The surface to be covered on this target is a patch where strand edges meet loops. An exposed phenylalanine sits in the middle, with small glycine-rich turns beside it, acidic residues along one edge and a few arginines nearby. The target is an EfeO-type cupredoxin-like domain-containing protein from Actinomycetota. Every structure and every outcome below is computed, the opinion of a structure prediction model and not a laboratory measurement.

Target sequence: MRSKTAIRKPVGSIGAVVATALLAGACGGGSGSSSVAVEPEDGVLRIVADDTHDFDADAYVVSAGELRVDYVQSGFQNHTLVIEGIEDQMRLEVENGGRDSGTVTLQPGRYIIYCDVAGHRDGGMEARLLVE

The binder is an antibody Fv, with heavy chain HC and light chain LC, each numbered sequentially from its first residue.

Starting binder: VH: QVQLQQSGPELVRPGVSVKISCKGSGHDSDNYLMHWVRQSHVKSLEWIGVIFAEFDKINYNQRFKGKATMTVDKSSSTAYLELARLTSEDSAIYYCSRNDYYSTSITHYWGQGTTLTVSS VL: DIMLTQSPLSLPVSLGDQASISCRSSQGLLYSNGNTYLEWYLQKPGQSPKLLIYKVSNRYSGVPDRFSGSGSGTDFILKISRVEAEDLGVYYCFQINGDSFTFGGGTKLEIK

Predicted structure:
Amino acid sequence: MRSKTAIRKPVGSIGAVVATALLAGACGGGSGSSSVAVEPEDGVLRIVADDTHDFDADAYVVSAGELRVDYVQSGFQNHTLVIEGIEDQMRLEVENGGRDSGTVTLQPGRYIIYCDVAGHRDGGMEARLLVE
Amino acid sequence: QVQLQQSGPELVRPGVSVKISCKGSGHDSDNYLMHWVRQSHVKSLEWIGVIFAEFDKINYNQRFKGKATMTVDKSSSTAYLELARLTSEDSAIYYCSRNDYYSTSITHYWGQGTTLTVSS
Amino acid sequence: DIMLTQSPLSLPVSLGDQASISCRSSQGLLYSNGNTYLEWYLQKPGQSPKLLIYKVSNRYSGVPDRFSGSGSGTDFILKISRVEAEDLGVYYCFQINGDSFTFGGGTKLEIK
């Protein structure tokens, strides 16, 4: 079992490099290029949003099969969580410091998770989901 | 089910501080918002602030910055509101209110209120 | 600050009447996600406020269907189709807009 070393930057750490990363817009739920991926704990993948159009990590790594997801809002803004290409299989929604939970069954592969609220994905609210 | 029990009434002199408690029972999650609200005869309901129980994140109404301090003790499931430099204008009933959001649905809980009287 | 102005301040009714209570915001309450976080509460004498309506028009659990909320932008209305004795008290609107939270001044629903 890997260590739970957090890879998200502290809130409010913004520099010129961060602005450039936001313009890239192609992938990643965060604005950085952190190499450490978040893994499930006790069989549950926890994903945290905030008010910066961001997930708490750029990448998540899970095993193939049934995945249990807890989605948590650490701020107020409404956000969703979907998986590109299979949005109809799980759509979680959070707001106002709340949570949502769901399950999805995944084959091995590389997936993208994102927020489908208008403008949020383009603003950087996406991340990689690596299923091994 | 969540129940919120607030500390008893307070009668204090101007200039002191008071700390009101809001103890929760039946909690099965740390992921909720705790609001503090006061009600006076003059200004009716006023929102004081909100604290995120899990994230130690706090947002105050600007009118209460420097007056109010909100904290949560997770080990005792108790939220606190401390009020400083009390004046007679702080005499009111103070409520804690908990909001649990699941998806986009809400569950609300209210404490019974704590009456604060600041005698001049 | 966002201000909420309720009218009327006092609304005398007979039991069985329809009642309408207005809440006007000093600015639009449409959030970027397309939602409006406007709530209605009832406070009966000696009790804590109780949630009736959230997100403009959604009835909270256990609230009778004679209560309905509507509105958009800056203008919101709570309607009670047939007032019953247990509906008497003070009604408050409340708005959430990011880090801004505001109560209206209240409307007292009372028997003529």

In the starting model, HC V50 and F52 and LC F101 pack on the target's F76, while HC F55 packs on V48, V72 and S74. Charges pair up around them: HC E54 with the target's R46, HC K57 with D51, and LC K55 with E95. The third heavy loop runs along E93 to D100. This design is the first incumbent; each variant is built on the incumbent of its moment.

Problem. What happens to binding of the target when the binder carries HC Y101A and LC N33H?

Solution. Binding probably deteriorates, and by a wide margin; the incumbent stays. HC Y101 packs on the target's N96 and pairs backbone to backbone with R99, while LC N33 packs on N78. The model settles on no reliable placement for the variant, so its contacts can't be read. Alanine's loss of bulk may contribute, but the two mutations aren't separated.

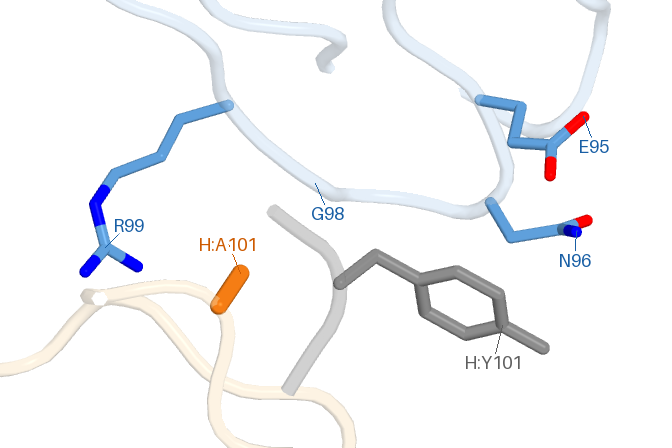
HC Y101A laid onto the earlier design's pose, with the old side chain in gray, the new one in orange and target residues E95, N96, G98 and R99 in blue. Here and below, any dashes link polar atoms that lie close in one sampled model; some don't hold up in repeat predictions, and the text doesn't count them.

Problem. Sort HC N59L, HC Y101L and LC K55R, made together, into one of three bins: stronger binder, weaker binder, or no change.

Solution. Weaker binder, by a large predicted margin; the incumbent stays. HC N59 only grazes the target's F76, HC Y101 has the contacts just described, and LC K55 forms a salt bridge with E95. Again no dependable placement emerges. Arginine keeps the positive charge at LC 55, so charge alone doesn't explain the drop.

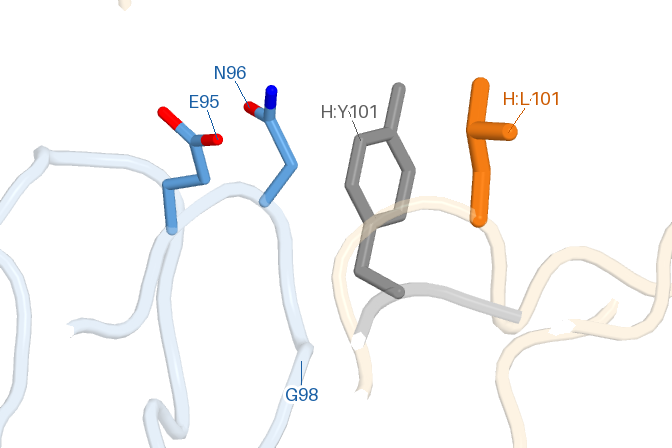
HC Y101L beside target residues E95, N96 and G98.

Problem. We would like to know, if possible, whether the variant with HC L33V, HC Y101N and LC N33D should be considered a downgrade from the incumbent.

Solution. No, a predicted upgrade, and a plain one; all three mutations carry forward. HC V33 keeps the target's G97 but gives up N96. HC N101 also drops N96 while keeping its backbone pairing with R99. LC D33 packs on Q77 as well as N78, and its side chain hydrogen-bonds to the backbone of N78. That added polar contact may help, though LC Y37 loses E95 and the mutations arrive together.

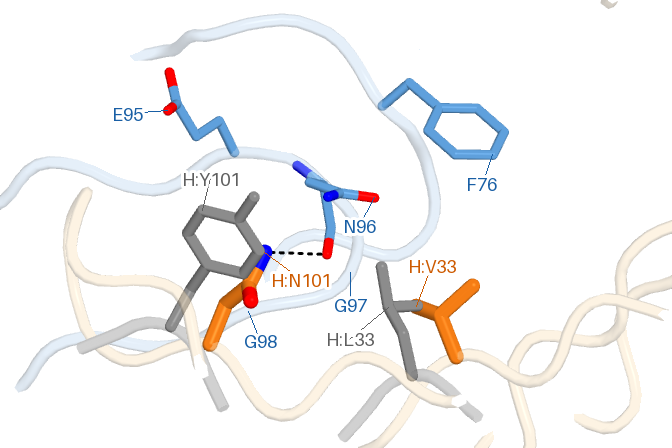
HC L33V and HC Y101N beside target residues F76, E95, N96, G97 and G98.

Problem. Could you possibly give me your verdict on HC N99I with HC T104L: a help, a hindrance, or neither for binding the target?

Solution. A help, plainly, according to the model; both carry forward. HC 104 packs on the target's E93 and E95 as threonine, and adds V94 as leucine. HC 99 merely brushes N96 before and after. Nearby, the side chain of HC N101 now hydrogen-bonds to the backbone of E95, and HC S103 bonds to D100. Leucine's larger greasy surface is a likely contributor, by inference.

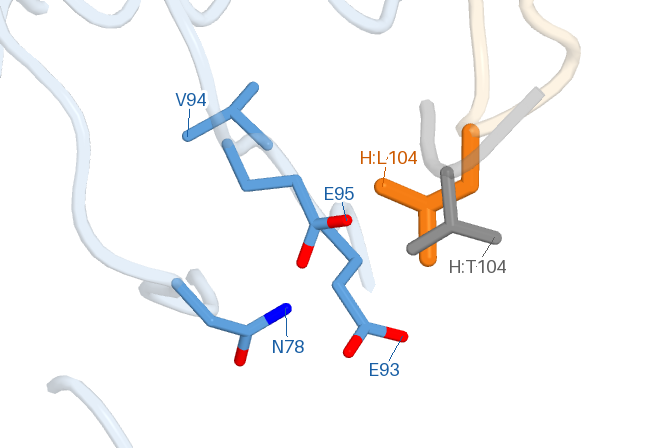
HC T104L beside target residues N78, E93, V94 and E95.

Problem. What happens to binding of the target when the binder carries HC N31T and HC F52T?

Solution. Binding probably stays level; the incumbent stays. HC T31 keeps the target's R99 and adds G98. HC T52 holds only F76, where phenylalanine also covers S74, G75 and G97. The pose shifts, and HC E54 loses its salt bridge with R99. These losses would suggest a weaker binder, so the contacts don't explain the tie.

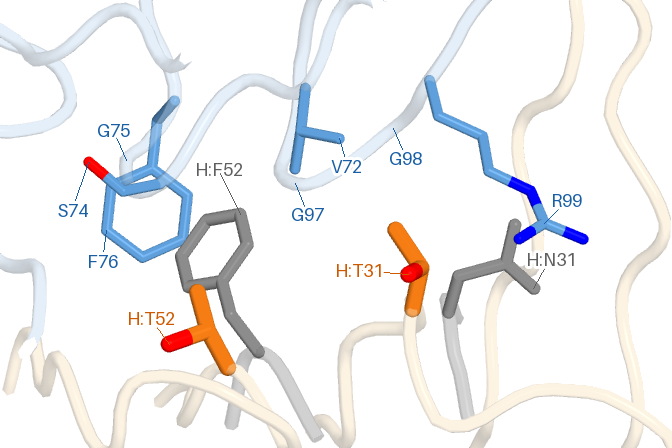
HC N31T and HC F52T beside target residues V72, S74, G75, F76, G97, G98 and R99.

Problem. Sort HC N101Y with LC D33N into one of three bins: stronger binder, weaker binder, or no change.

Solution. Weaker binder, by a large predicted margin; the incumbent stays. HC Y101 gains packing on the target's N96 but loses the side-chain hydrogen bond to the backbone of E95. LC N33 keeps N78 but loses Q77 and the bond to N78's backbone. The pose shifts too. Losing both polar contacts is a plausible cause, with the blame unassigned between the two mutations.

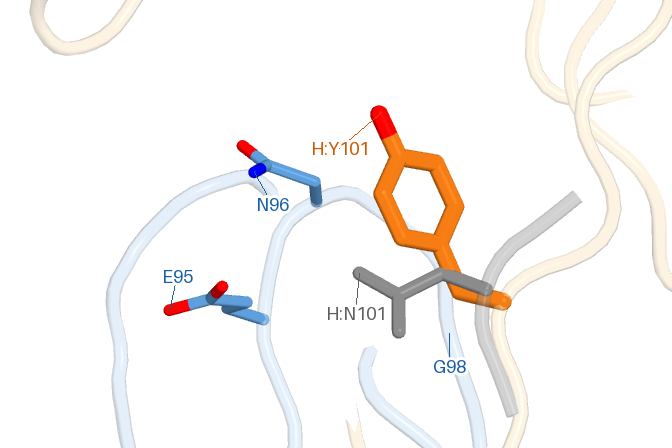
HC N101Y beside target residues E95, N96 and G98.

Problem. We would like to know, if possible, whether the variant with HC L104A, LC Y31S and LC I96M should be considered a downgrade from the incumbent.

Solution. Yes, a predicted downgrade, and a plain one; the incumbent stays. HC A104 has no lasting contact, where leucine packs on the target's E93, V94 and E95. LC S31 only grazes Q77, which tyrosine covers, and LC M96 leaves F76. The shared thread is probably lost packing surface, though no single mutation can be blamed.

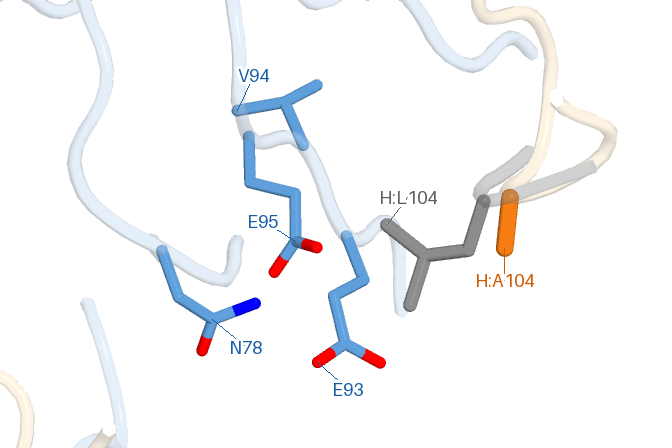
HC L104A beside target residues N78, E93, V94 and E95.

Problem. Could you possibly give me your verdict on HC Y102H, LC D33R and LC I96R together: a help, a hindrance, or neither for binding the target?

Solution. A hindrance, and a large one by prediction; the incumbent stays. In the incumbent, HC Y102 packs on the target's R99, LC D33 engages Q77 and N78, and LC I96 packs on F76. The variant has no trustworthy placement. One reasonable inference is that a charged arginine suits the greasy spot beside F76 poorly.

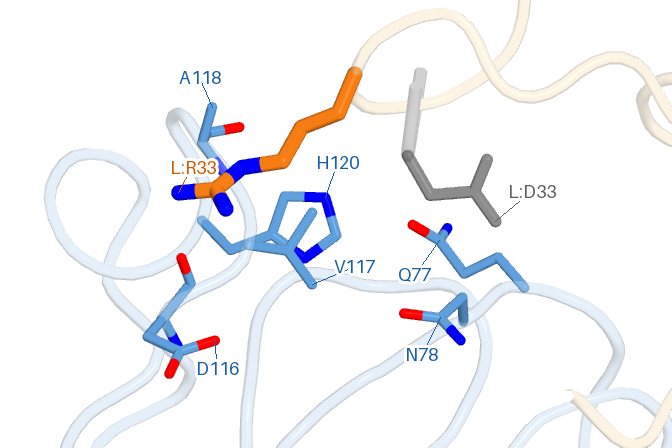
LC D33R laid onto the earlier design's pose, beside target residues Q77, N78, D116, V117, A118 and H120.

Problem. What happens to binding of the target when the binder carries HC S29F, HC V33T and HC S103G?

Solution. Binding probably deteriorates, plainly; the incumbent stays. HC 29 has no lasting contact either way. HC T33 only grazes the target's G97, where valine packs. HC G103 keeps its backbone pairing with R99 but, lacking a side chain, can't keep the hydrogen bond to D100. HC N101 also loses E95 and G98.

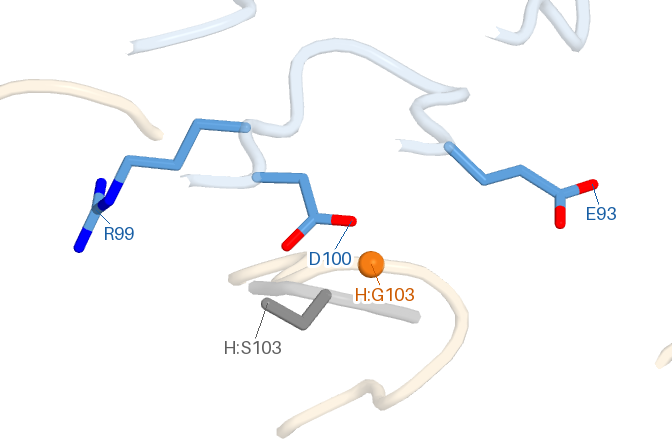
HC S103G beside target residues E93, R99 and D100.

Problem. Sort HC F55W with HC I99H into one of three bins: stronger binder, weaker binder, or no change.

Solution. Weaker binder, by a large predicted margin; the incumbent stays. HC F55 packs on the target's V11, V48, V72 and S74; tryptophan keeps only the last two. HC 99 grazes N96 in both versions. The bulkier ring may fit this patch less well, but the salt bridge from HC E54 to R99 also disappears.

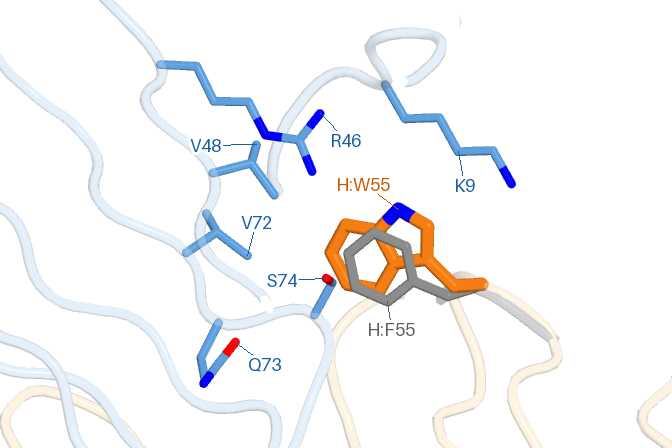
HC F55W, with the old binder laid onto the new pose, beside target residues K9, R46, V48, V72, Q73 and S74.

Problem. We would like to know, if possible, whether the variant with HC N31F, HC F55Y and HC S103A should be considered a downgrade from the incumbent.

Solution. Yes, a predicted downgrade, and a plain one; the incumbent stays. HC F31 still packs on the target's R99. HC Y55 loses V11 but keeps V48, V72 and S74. HC A103 retains the backbone pairing with R99 but not the bond to D100. Losing serine's hydroxyl may matter, though the three mutations aren't separated.

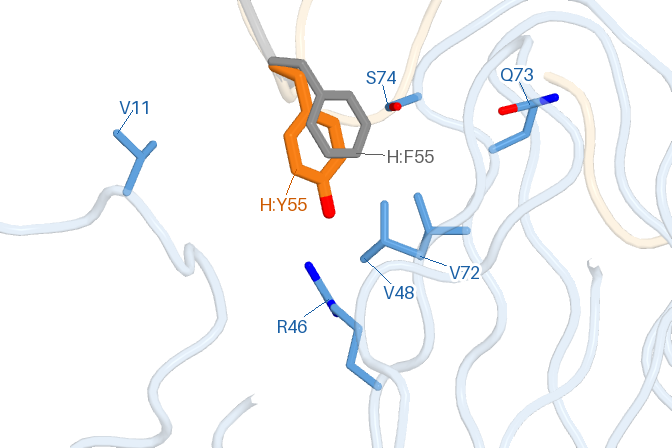
HC F55Y beside target residues V11, R46, V48, V72, Q73 and S74.

Problem. Could you possibly give me your verdict on HC V33H, HC E54M and HC S103R together: a help, a hindrance, or neither for binding the target?

Solution. Neither, really, by prediction; the incumbent stays. HC H33 reaches the target's F76, N96 and G97. HC M54 gives up salt bridges with R46 and R99 and packs on R46 and V72 instead. HC R103 forms a salt bridge with D100, as opposite charges allow. The gains and losses may offset each other.

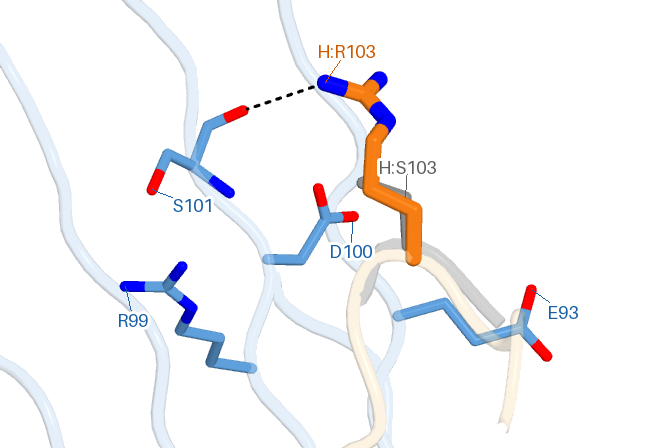
HC S103R beside target residues E93, R99, D100 and S101.

Problem. What happens to binding of the target when the binder carries HC N101Y and HC L104G?

Solution. Binding probably deteriorates, by a wide margin; the incumbent stays. HC Y101 packs on the target's V94, E95 and G98 but loses the side-chain bond to E95's backbone. HC G104 has no side chain to pack and no lasting contact. The pose shifts as well, so the damage can't be divided between the two.

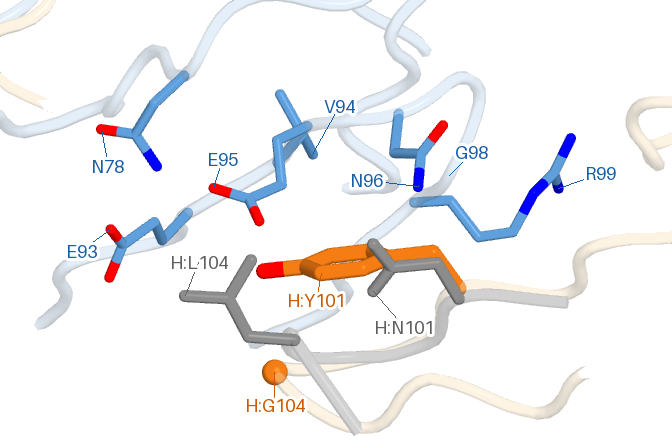
HC N101Y and HC L104G beside target residues N78, E93, V94, E95, N96, G98 and R99.

Problem. Sort HC E54L, LC Y31L and LC F101L, made together, into one of three bins: stronger binder, weaker binder, or no change.

Solution. Stronger binder, plainly, by prediction; all three carry forward. HC L54 trades salt bridges with the target's R46 and R99 for packing on V72. LC L31 still packs on Q77, and LC L101 packs on F76, which phenylalanine no longer does in the incumbent. Extra greasy contact may outweigh the lost charge pairs, but no mutation earns sole credit.

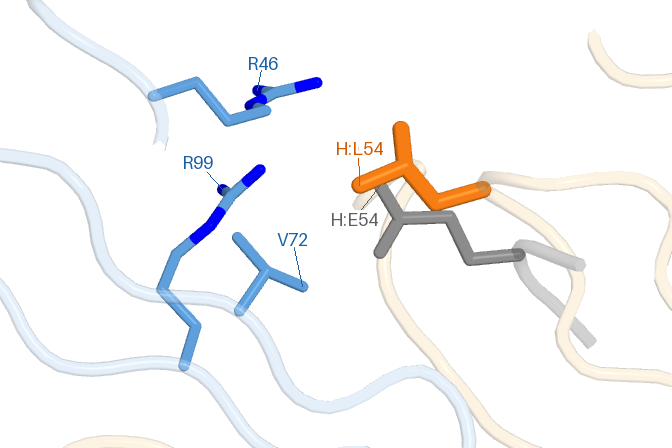
HC E54L beside target residues R46, V72 and R99.

Problem. We would like to know, if possible, whether the variant with HC L104V and LC L101Y should be considered a downgrade from the incumbent.

Solution. Yes, a predicted downgrade, and a large one; the incumbent stays. HC V104 barely reaches the target's E93 and loses V94 and E95. LC Y101 only grazes F76, and HC H35, V50 and F52 lose that residue too. Valine's shorter side chain probably reaches less far than leucine's, though the tyrosine may share the blame.

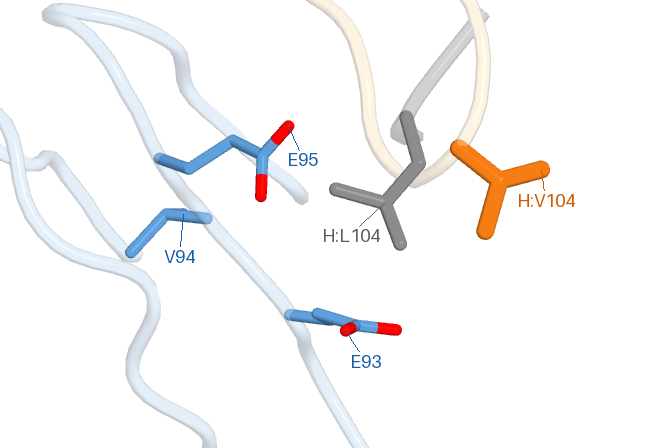
HC L104V beside target residues E93, V94 and E95.

Problem. Could you possibly give me your verdict on HC N31F, HC Y102D and HC S103G together: a help, a hindrance, or neither for binding the target?

Solution. A hindrance, and a large one by prediction; the incumbent stays. HC F31 adds the target's V72 to R99. HC D102 barely meets R99, where tyrosine packs, and HC G103 loses the bond to D100. HC L104, though unchanged, loses all its contacts. Aspartate's small side chain probably can't replace tyrosine's broad ring, despite its charge favoring arginine.

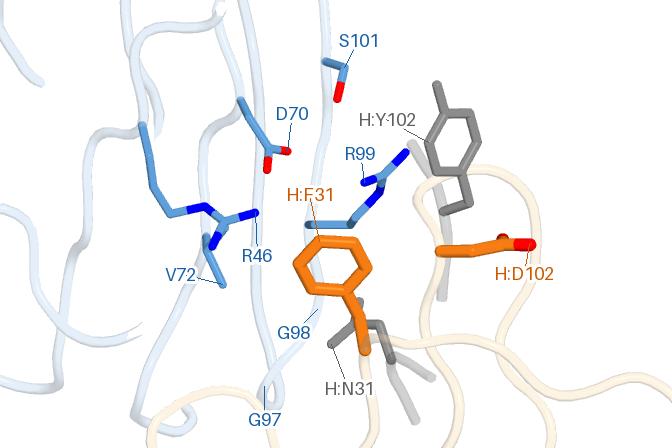
HC N31F and HC Y102D beside target residues R46, D70, V72, G97, G98, R99 and S101.

The overall best is therefore the variant that brought in HC E54L, LC Y31L and LC F101L, on top of HC L33V, N99I, Y101N and T104L and LC N33D. Its predicted binding is far stronger than the starting design's.

Final binder: VH: QVQLQQSGPELVRPGVSVKISCKGSGHDSDNYVMHWVRQSHVKSLEWIGVIFALFDKINYNQRFKGKATMTVDKSSSTAYLELARLTSEDSAIYYCSRIDNYSLSITHYWGQGTTLTVSS VL: DIMLTQSPLSLPVSLGDQASISCRSSQGLLLSDGNTYLEWYLQKPGQSPKLLIYKVSNRYSGVPDRFSGSGSGTDFILKISRVEAEDLGVYYCFQINGDSLTFGGGTKLEIK

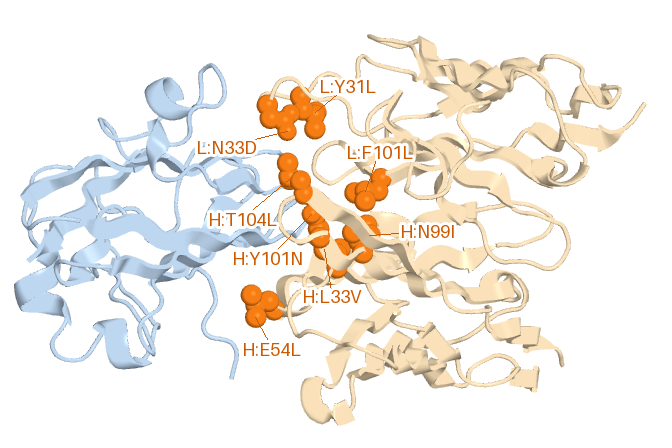
The whole final complex, with the target in pale blue, the binder in pale orange and the side chains that differ from the start as orange spheres.

What does this target want from a binder? The predictions favor a greasy cluster around the target's F76, built from HC V50 and F52 with LC I96 and L101. HC F52 may be less critical than it looks, since a variant with threonine there is predicted to hold level. HC 55 favors phenylalanine over tryptophan or tyrosine, and HC 104 favors leucine: alanine, glycine and valine all appear in variants predicted to be weaker. HC 101 favors asparagine, whose side chain can bond to the backbone of E95; avoid tyrosine, alanine and leucine. LC 33 favors aspartate, facing Q77 and N78, over asparagine, histidine or arginine. HC 102 favors tyrosine against R99. At HC 103, keep a side chain that can engage D100: serine does, and arginine is predicted to hold level in company. HC 54 needn't be charged. All these mutations were tested in groups, so treat each preference as a lead to test alone, not a settled rule.